Redesigning a small helical binder against the anaerobic ribonucleotide reductase-activating protein

The target is the anaerobic ribonucleoside-triphosphate reductase-activating protein from Bacteria, a radical SAM enzyme that installs the glycyl radical its partner reductase needs. The binder is a minibinder of 83 residues. No binding experiment was done: the structures, and every effect on binding described here, are a model's predictions.

Target sequence: MNFHQYYPIDVVNGPGTRCVLFVSGCVHECRGCYNKSTWRLDSGKHFTQEDEDRIIADLQNTVIPRQGLTLSGGDPLHPQNLSAVRQLLLRVQAQCPGKDVWMWTGYTLGELSAEQQEVTALINVLVDGKFVQELKDPSLIWRGSGNQVIHYLR

Starting binder sequence: DEEALEARFYELAVEINFRAAENARLKPEEIVATFPREDLRILVRFLQPYVEFYLARGPSAERILRRIAYFRQVRREARRALR

The predicted pose of the binder on its target:
């Protein structure tokens, strides 16, 4: 798996103070998509064990506590990202009790494969749906367009 | 100390984000009016490098960039209130 950016401390990608990972790779290619540079799976940097260890350590930080982890960028549920995302989320569950996980995806909840559902079973909140320019609504919290839904899974 | 001030900044930023985006939908000038002057000084000090750091680091959704722009407006209003 590759990623474009890691934000150790962020306040604009979900509630509270968060760690945020912007993964590479998207199949949706939405017209007006904000993250076009992340569509290529081979764009960005390779996500290593050291990167994963850093996220875990940052989530465990008690000086500036994080509420949780956000997964966004391209699509964390892209089939080629699923193995690395699942591994990260299993560690968060085991080693970061009390931290939540928020995820943005261009898929919809109802279209997820069994493999994708194994990943969403490990998160608290899924914001689903492609950005649709015709439904753009700047007043929406955590969403870009009116077709997107916030699902509280856990 | 510097670490304590940074921790306070993130507490303020979370509160602002909650009031502006999630619950109360306050405008920047309305939010600034609710903070004591010592918190406004923290906001002025830390918001500029936070916004600059975020904008320099690459791809973001336009919705997220609007949130960053909101924080820039909060800094502007905080500076005005401290004059």
């Amino acid at each position: 798996m590759n990623f474009h950016q890691y934000y150790p401390i962020d306040v604009v990608n979900g509630p509270g103070t968060r760690c945020v990972l912007f993964v590479s790779g998207c199949v949706h290619e939405c017209r007006g998509c904000y993250n076009k540079s992340t569509w290529r799976l081979d764009s960005g940097k390779h996500f290593t064990q050291e990167d994963e260890d850093r996220i875990i350590a940052d989530l465990q930080n008690t000086v500036i506590p994080r509420q949780g982890l956000t997964l966004s960028g391209g699509d964390p549920l892209h089939p080629q990202n699923l193995s690395a995302v699942r591994q990260l989320l299993l560690r968060v569950q085991a080693q970061c009790p009390g931290k939540d996980v928020w995820m943005w995806t261009g898929y919809t909840l109802g279209e997820l494969s069994a493999e994708q559902q194994e990943v969403t079973a490990l998160i608290n909140v899924l914001v689903d749906g492609k950005f649709v320019q015709e439904l753009k609504d700047p007043s929406l919290i955590w969403r870009g367009s009116g077709n997107q839904v916030i699902h509280y899974l856990r | 100390d510097e670490e304590a001030l940074e921790a306070r900044f993130y507490e303020l930023a979370v509160e602002i984000n909650f009031r502006a985006a999630e619950n109360a939908r306050l405008k920047p000038e309305e939010i600034v009016a609710t903070f004591p002057r010592e918190d406004l000084r923290i906001l002025v000090r830390f918001l500029q490098p936070y916004v600059e750091f975020y904008l320099a680091r690459g791809p973001s959704a336009e919705r997220i960039l609007r949130r960053i722009a909101y924080f820039r407006q909060v800094r502007r209003e905080a500076r005005r209130a401290l004059r």

The site on the target was a mixed surface of strand edges and loops. One loop ran through I9, D10, V11, V12 and N13, with G16 and T17 just beyond it. Around it lay Y7 on a strand, Y34 and N35, the pair V63 and I64, and a late stretch from K136 to G144 that included I141, W142 and R143. It offered greasy patches, exposed backbone and a few charges.

The starting binder met this surface with three helices. On helix 1, Y10 packed against target I9 and I64, A13 against V11, and V14 against G16 and T17, while N17 hydrogen-bonded to the backbone of V11. On helix 3, Y50 also bonded to V11's backbone, Y54 reached N13, and R57 held Q5. On helix 4, E62 formed a salt bridge with K136, R63 lay against R143, and I68 and F71 covered V12.

Round 1 made one substitution on helix 4, R63→A. Relative to the best design so far, the starting binder, predicted affinity was lowered, and the starting binder was kept. R63 had packed along target R143; A63 made only slight contact with W142 and R143. Nearby, binder Y54 exchanged its hydrogen bond to N13 for one to D10. The likely cost was the loss of a long, polar side chain, which alanine cannot replace.

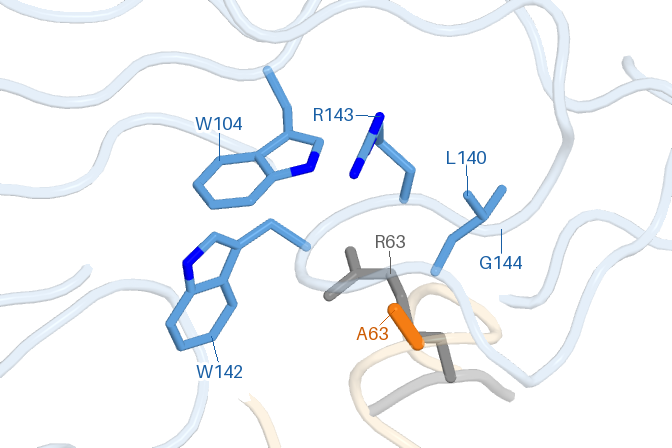
Close-up of R63→A with target residues W104, L140, W142, R143 and G144; the old side chain is gray, the new one orange and the target blue. These views use one predicted model apiece and draw its polar contacts as dashes; the text goes by what most predictions agree on, which may be fewer bonds.

Round 2 paired N17→W on helix 1 with R25→S in a loop. What the pair did, basically, was reduce predicted binding by a wide margin, so neither was carried forward. N17 had hydrogen-bonded to the backbone of target V11, whereas R25 had only grazed S139. The model could not place the variant reliably, so its new contacts are unknown. Tryptophan is much bulkier than asparagine and may not have fitted, but the two changes were not separated.

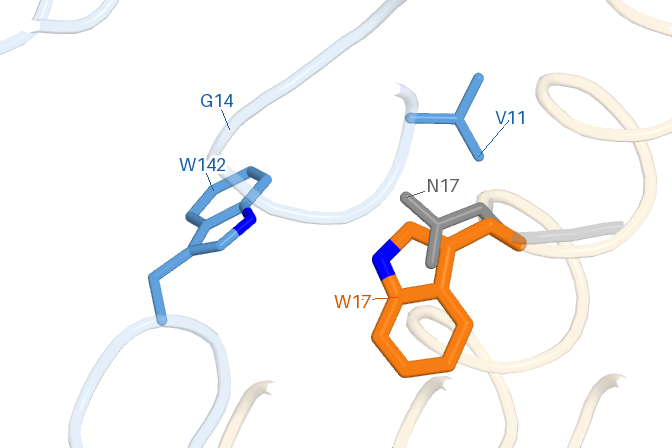
Close-up of N17→W with target residues V11, G14 and W142.

Round 3 combined V14→S on helix 1 with I68→F on helix 4. With both introduced, binding to the target was predicted to weaken greatly, and the starting binder stayed in place. V14 had packed on target G16 and T17, and I68 on V12. No trustworthy placement came out for the variant. Serine gives up greasy surface and phenylalanine adds bulk, so either could have done the harm.

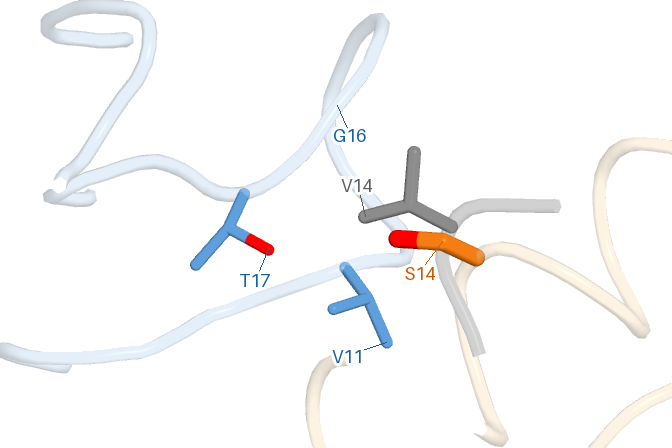
Close-up of V14→S with target residues V11, G16 and T17.

Round 4 joined Y10→T on helix 1 to P59→V in the loop before helix 4. Seemingly, the variant's affinity, as predicted, was far lower than that of the best design so far, and it was dropped. Y10 had covered target I9 and I64 with its ring; P59 had lightly touched Y7, F22 and N35. Threonine is smaller and has no ring, which probably left I9 and I64 less covered, though P59→V may have contributed. The variant's own pose was too uncertain to read.

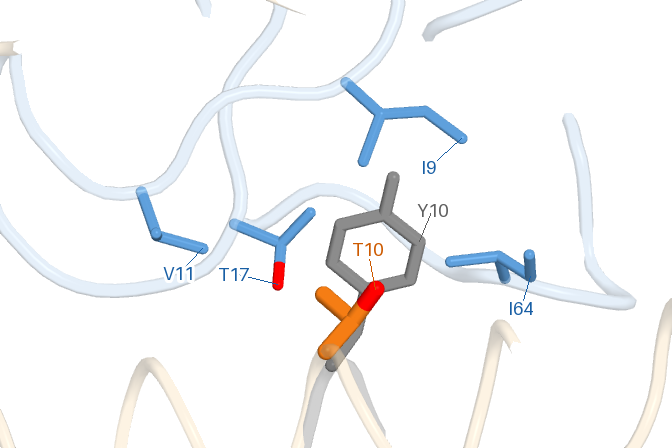
Close-up of Y10→T, the variant laid onto the earlier design's pose, with target residues I9, V11, T17 and I64.

Round 5 made R25→V in the loop after helix 1 and R63→I on helix 4. Compared with the best design so far, predicted affinity was lowered, and the starting binder was retained. V25 had no lasting contact with the target, while I63 only brushed L140 and R143. Elsewhere, V14 picked up V11, I68 let go of V12, and Y54 again moved its hydrogen bond from N13 to D10. Isoleucine is greasy but lacks arginine's charge and length, a plausible weakness at 63, although the pair was tested together.

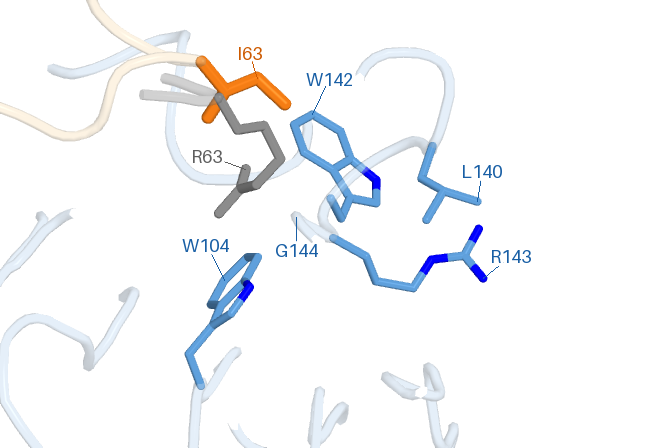
Close-up of R63→I with target residues W104, L140, W142, R143 and G144.

Round 6 put two charge changes on helix 1, Y10→E and E22→R. What they did together, basically, was cut predicted binding heavily, and they were not kept. Y10 had packed on target I9 and I64, and E22 on W142. The new arrangement could not be modelled with confidence. A negative charge facing two isoleucines is a poor match, so Y10→E is a reasonable suspect, but E22→R was never tried apart from it.

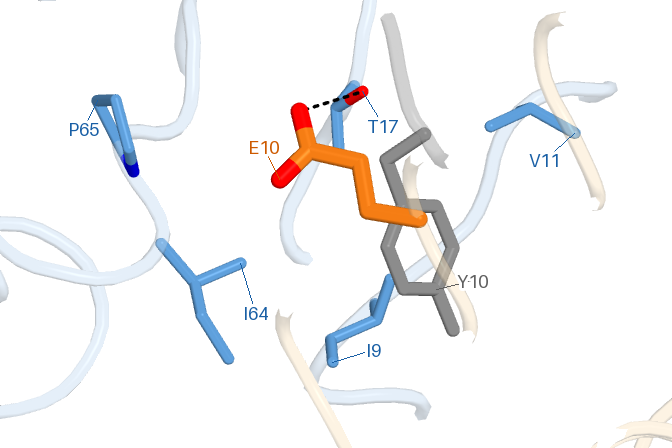
Close-up of Y10→E with target residues I9, V11, T17, I64 and P65.

Round 7 paired Y10→K on helix 1 with Y50→F on helix 3. When these were introduced, binding to the target was predicted to weaken sharply, and the starting binder remained the reference. Y10 had covered I9 and I64; Y50 had packed on V11 and hydrogen-bonded to its backbone. Lysine brings charge to a greasy patch, and phenylalanine lacks the hydroxyl of tyrosine. Either loss could matter, and the poorly defined pose does not say which did.

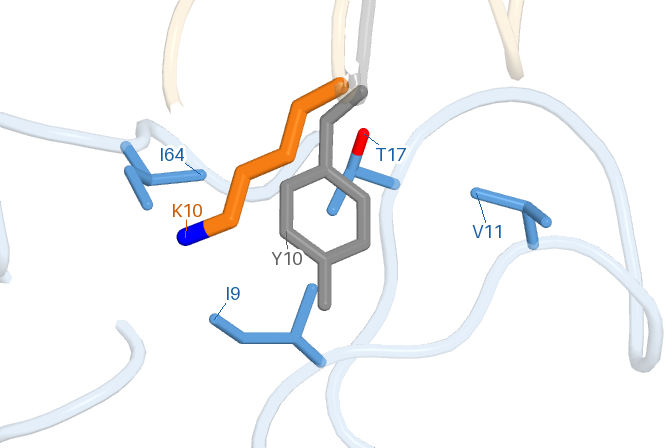
Close-up of Y10→K, the variant laid onto the earlier design's pose, with target residues I9, V11, T17 and I64.

Round 8 made N17→R on helix 1 and R57→T on helix 3. Seemingly, the variant's predicted affinity was far below that of the best design so far, and both substitutions were discarded. N17 had bonded to V11's backbone, and R57 had hydrogen-bonded to target Q5 while packing on Q5 and Y7. Arginine is larger than asparagine, and threonine is too short to reach as arginine does. Either change may account for the drop, since the model settled on no dependable pose.

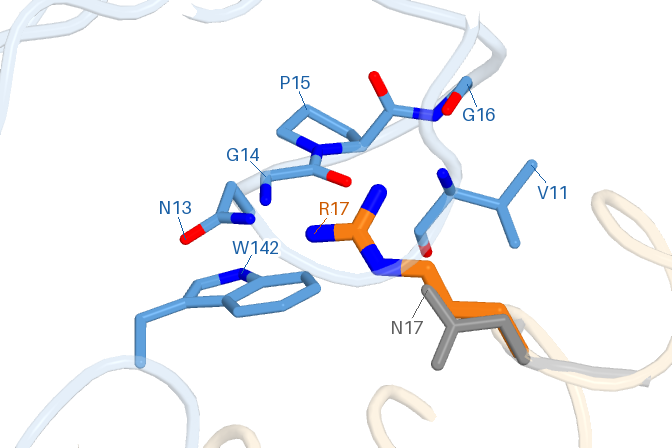
Close-up of N17→R, the variant laid onto the earlier design's pose, with target residues V11, N13, G14, P15, G16 and W142.

Round 9 returned to helix 4 with R63→D alone. Relative to the best design so far, predicted affinity was lowered by a large amount, and the starting binder was kept. The contact of R63 with target R143 had paired two positive side chains, so a negative residue might have looked attractive there. Aspartate is also much shorter than arginine, which may have outweighed any gain in charge. The contacts cannot settle the matter, as the variant's pose was unreliable.

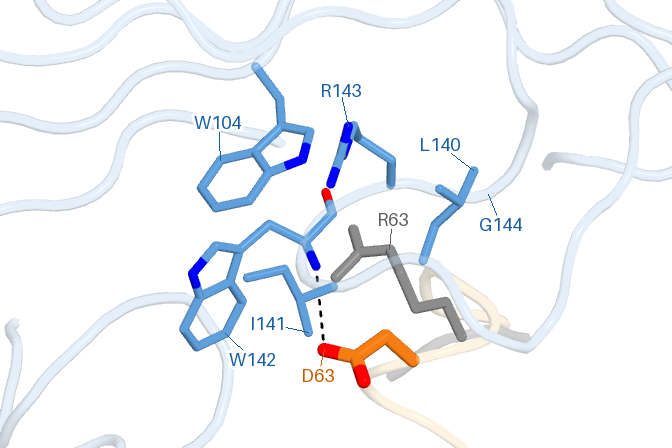
Close-up of R63→D with target residues W104, L140, I141, W142, R143 and G144.

Round 10 tested R25→Q by itself, in the loop after helix 1. What it did, basically, was leave predicted binding as it was, and the starting binder was carried on. R25 had only skimmed target S139, and Q25 kept no stable contact. Y54 gained a hydrogen bond to D10 while E62 lost its packing on Y34. With so little contact at 25 to begin with, there was probably little to lose.

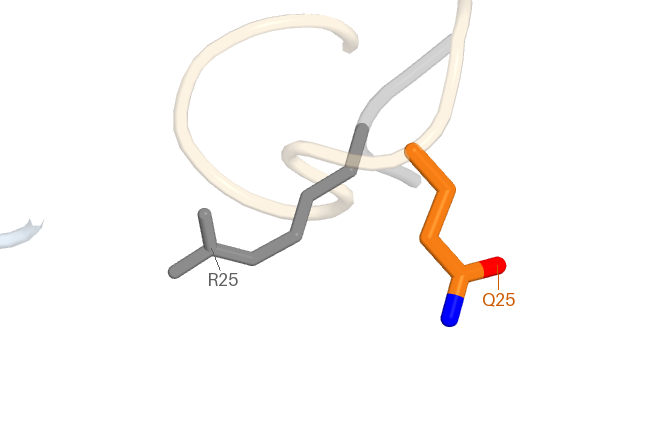
Close-up of R25→Q, the old binder laid onto the new pose, where no target residue is close enough to be drawn.

Round 11 made A21→E near the end of helix 1. With it introduced, binding to the target was predicted to improve, and the variant became the best design so far. A21 had just touched target I141; E21, with its longer side chain, packed on it. On helix 4, E62 gained packing on F131, and R63 gained hydrogen bonds to N13 and S72. The extra reach at 21 probably helped, though how far the helix 4 gains depended on it is unclear.

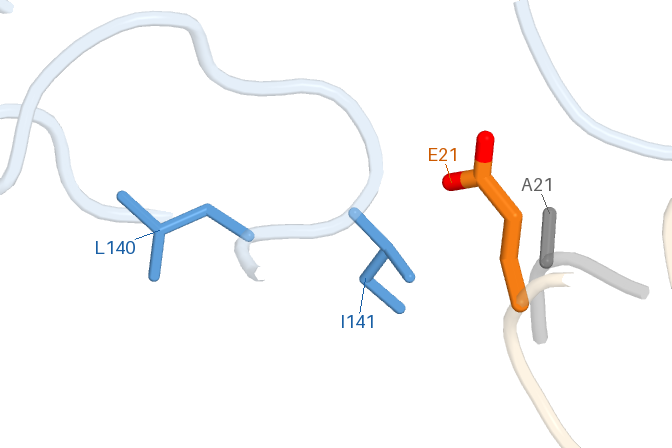
Close-up of A21→E with target residues L140 and I141.

Round 12, built on the E21 design, made L65→V on helix 4. Seemingly, the variant's predicted affinity was the same as that of the best design so far, which was left unchanged. L65 had packed on target Y34, and the shorter V65 held no steady contact. That packing was evidently worth little in the model, but the contacts do not show what made up for it.

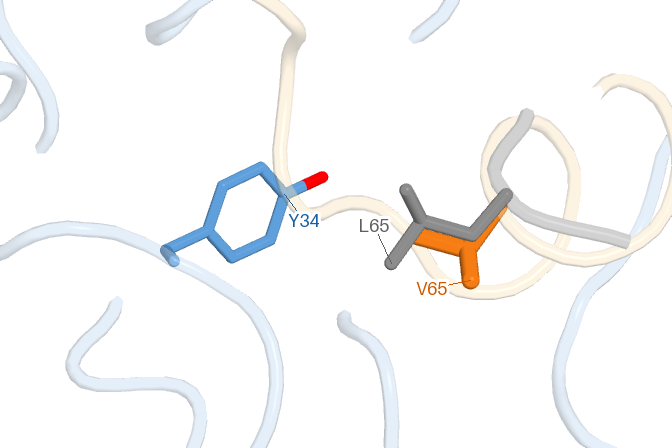
Close-up of L65→V with target residue Y34.

Round 13 placed E6→Y and V14→A together on helix 1. Relative to the best design so far, predicted affinity was lowered greatly, and the E21 design was kept. Y6 lost the packing that E6 had made on target I64. A14 still packed on G16, but Y10 lost T17 and P59 lost Y34. Alanine offers less greasy surface than valine, which may have loosened this end of the interface, yet E6→Y could equally be to blame.

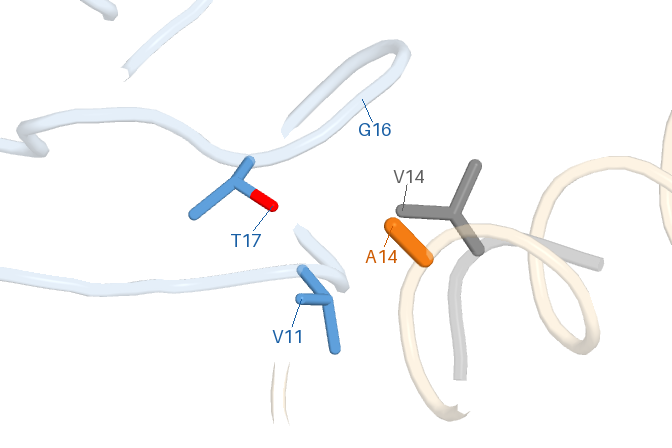
Close-up of V14→A with target residues V11, G16 and T17.

Round 14 made E21→H on helix 1 and A61→Q at the start of the helix 4 region. What the pair did, basically, was boost predicted binding, and both were carried forward. H21 touched I141 more lightly than E21 had. The backbone of A61 had hydrogen-bonded to target N35; Q61 instead lay close to S72, G73 and W104, without firm contact. P59 also lost Y34. On paper these contacts look weaker, so they do not explain the gain, nor can it be assigned to either substitution.

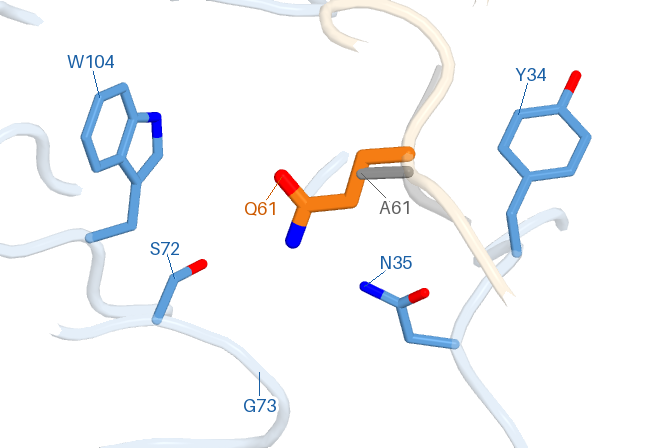
Close-up of A61→Q with target residues Y34, N35, S72, G73 and W104.

Round 15 tried A7→F on helix 1. With it in place, binding to the target was predicted to stay about the same, and the H21 and Q61 design was retained. A7 had made slight contact with target V63 and I64; F7 packed on I64 and P65, and E22 gained packing on W142. More greasy contact appeared without a predicted benefit, and the contacts give no clear reason.

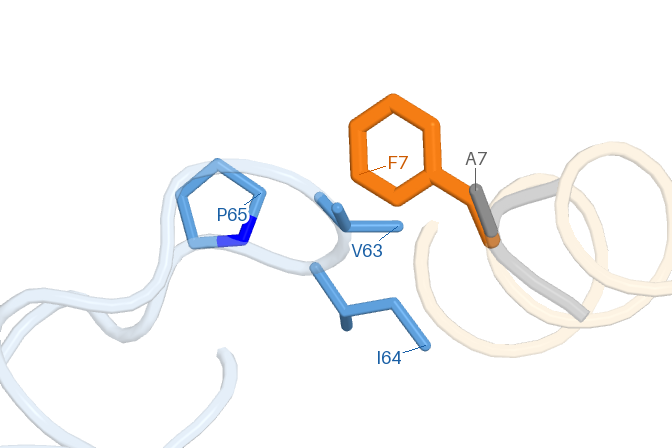
Close-up of A7→F with target residues V63, I64 and P65.

Round 16 combined Y54→R on helix 3 with I68→L on helix 4. Seemingly, the variant's predicted affinity was higher than that of the best design so far, and it took over that place. Y54 had packed on target Y7 and V12 and hydrogen-bonded to D10 and N13. R54 kept Y7, bonded to the backbone of I9 and formed a salt bridge with D10. L68 still covered V12. Arginine's positive charge suits the negative D10, a likely source of the gain, although I68→L was not tested separately.

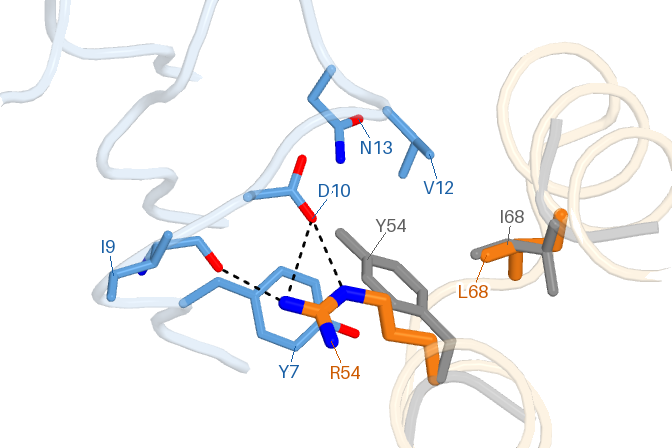
Close-up of Y54→R and I68→L with target residues Y7, I9, D10, V12 and N13.

Round 17 made E3→Y near the start of helix 1. Relative to the best design so far, predicted affinity was neither raised nor lowered, and the R54 and L68 design stayed. E3 had packed on target V63, and Y3 made no lasting contact; H21 also lost its packing on I141. The contact at the edge, on V63, was apparently worth little.

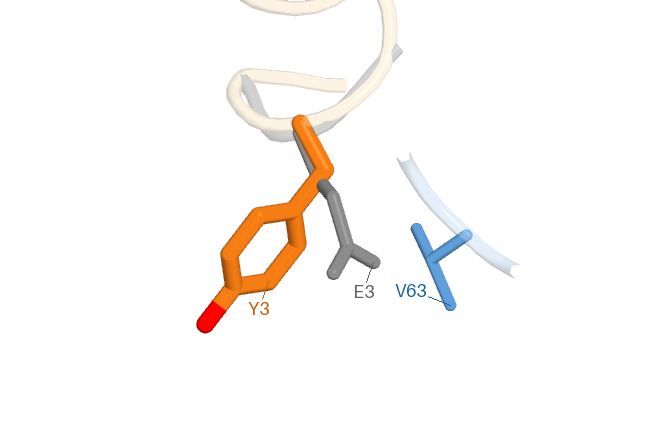
Close-up of E3→Y with target residue V63.

The best design overall was therefore the one from round 16, which carried A21→H, Y54→R, A61→Q and I68→L relative to the start. Its predicted affinity was far higher than that of the starting binder, and its pose was modelled with confidence.

Final binder sequence: DEEALEARFYELAVEINFRAHENARLKPEEIVATFPREDLRILVRFLQPYVEFRLARGPSQERILRRLAYFRQVRREARRALR

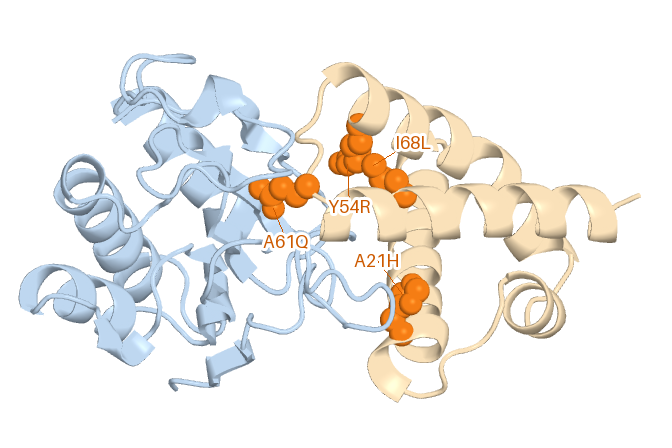
The whole final complex, with the target pale blue, the binder pale orange and the side chains that differ from the start shown as orange spheres.

What the predictions favor at this target is a binder that grips the I9 to N13 loop from several sides. In the final model, N17 and Y50 both hydrogen-bonded to the backbone of V11, with A13 and F71 packed around it. Position 17 favored a compact polar side chain: tryptophan and arginine both came with heavy losses, each alongside another change. Position 10 favored a tyrosine, which covered I9 and I64; threonine, glutamate and lysine all accompanied large drops, again never alone. Valine at 14 looks worth keeping beside G16, since serine and alanine both did badly, with the same caveat.

Position 63 gave the firmest lesson. Alanine and aspartate each hurt on their own, and isoleucine hurt in a pair. A long, polar, positively charged arginine was preferred, and in the final model it hydrogen-bonded to N13 and S72. At 54, an arginine facing D10 is the favored choice, with leucine at 68 as its tested companion. At 21, a side chain longer than alanine helped reach I141; glutamate did so alone, and histidine came with a further gain only alongside Q61.

Some positions had room to move: glutamine at 25, valine at 65, phenylalanine at 7 and tyrosine at 3 all left predicted binding about level. Those are sensible places to change the binder for other reasons. E62, which paired with K136, was never varied and is best left alone until tested. The things to avoid are charge or lost bulk at 10, large residues at 17, and short or greasy replacements at 63. More contact is not a goal in itself, because added packing at 7 brought no predicted gain.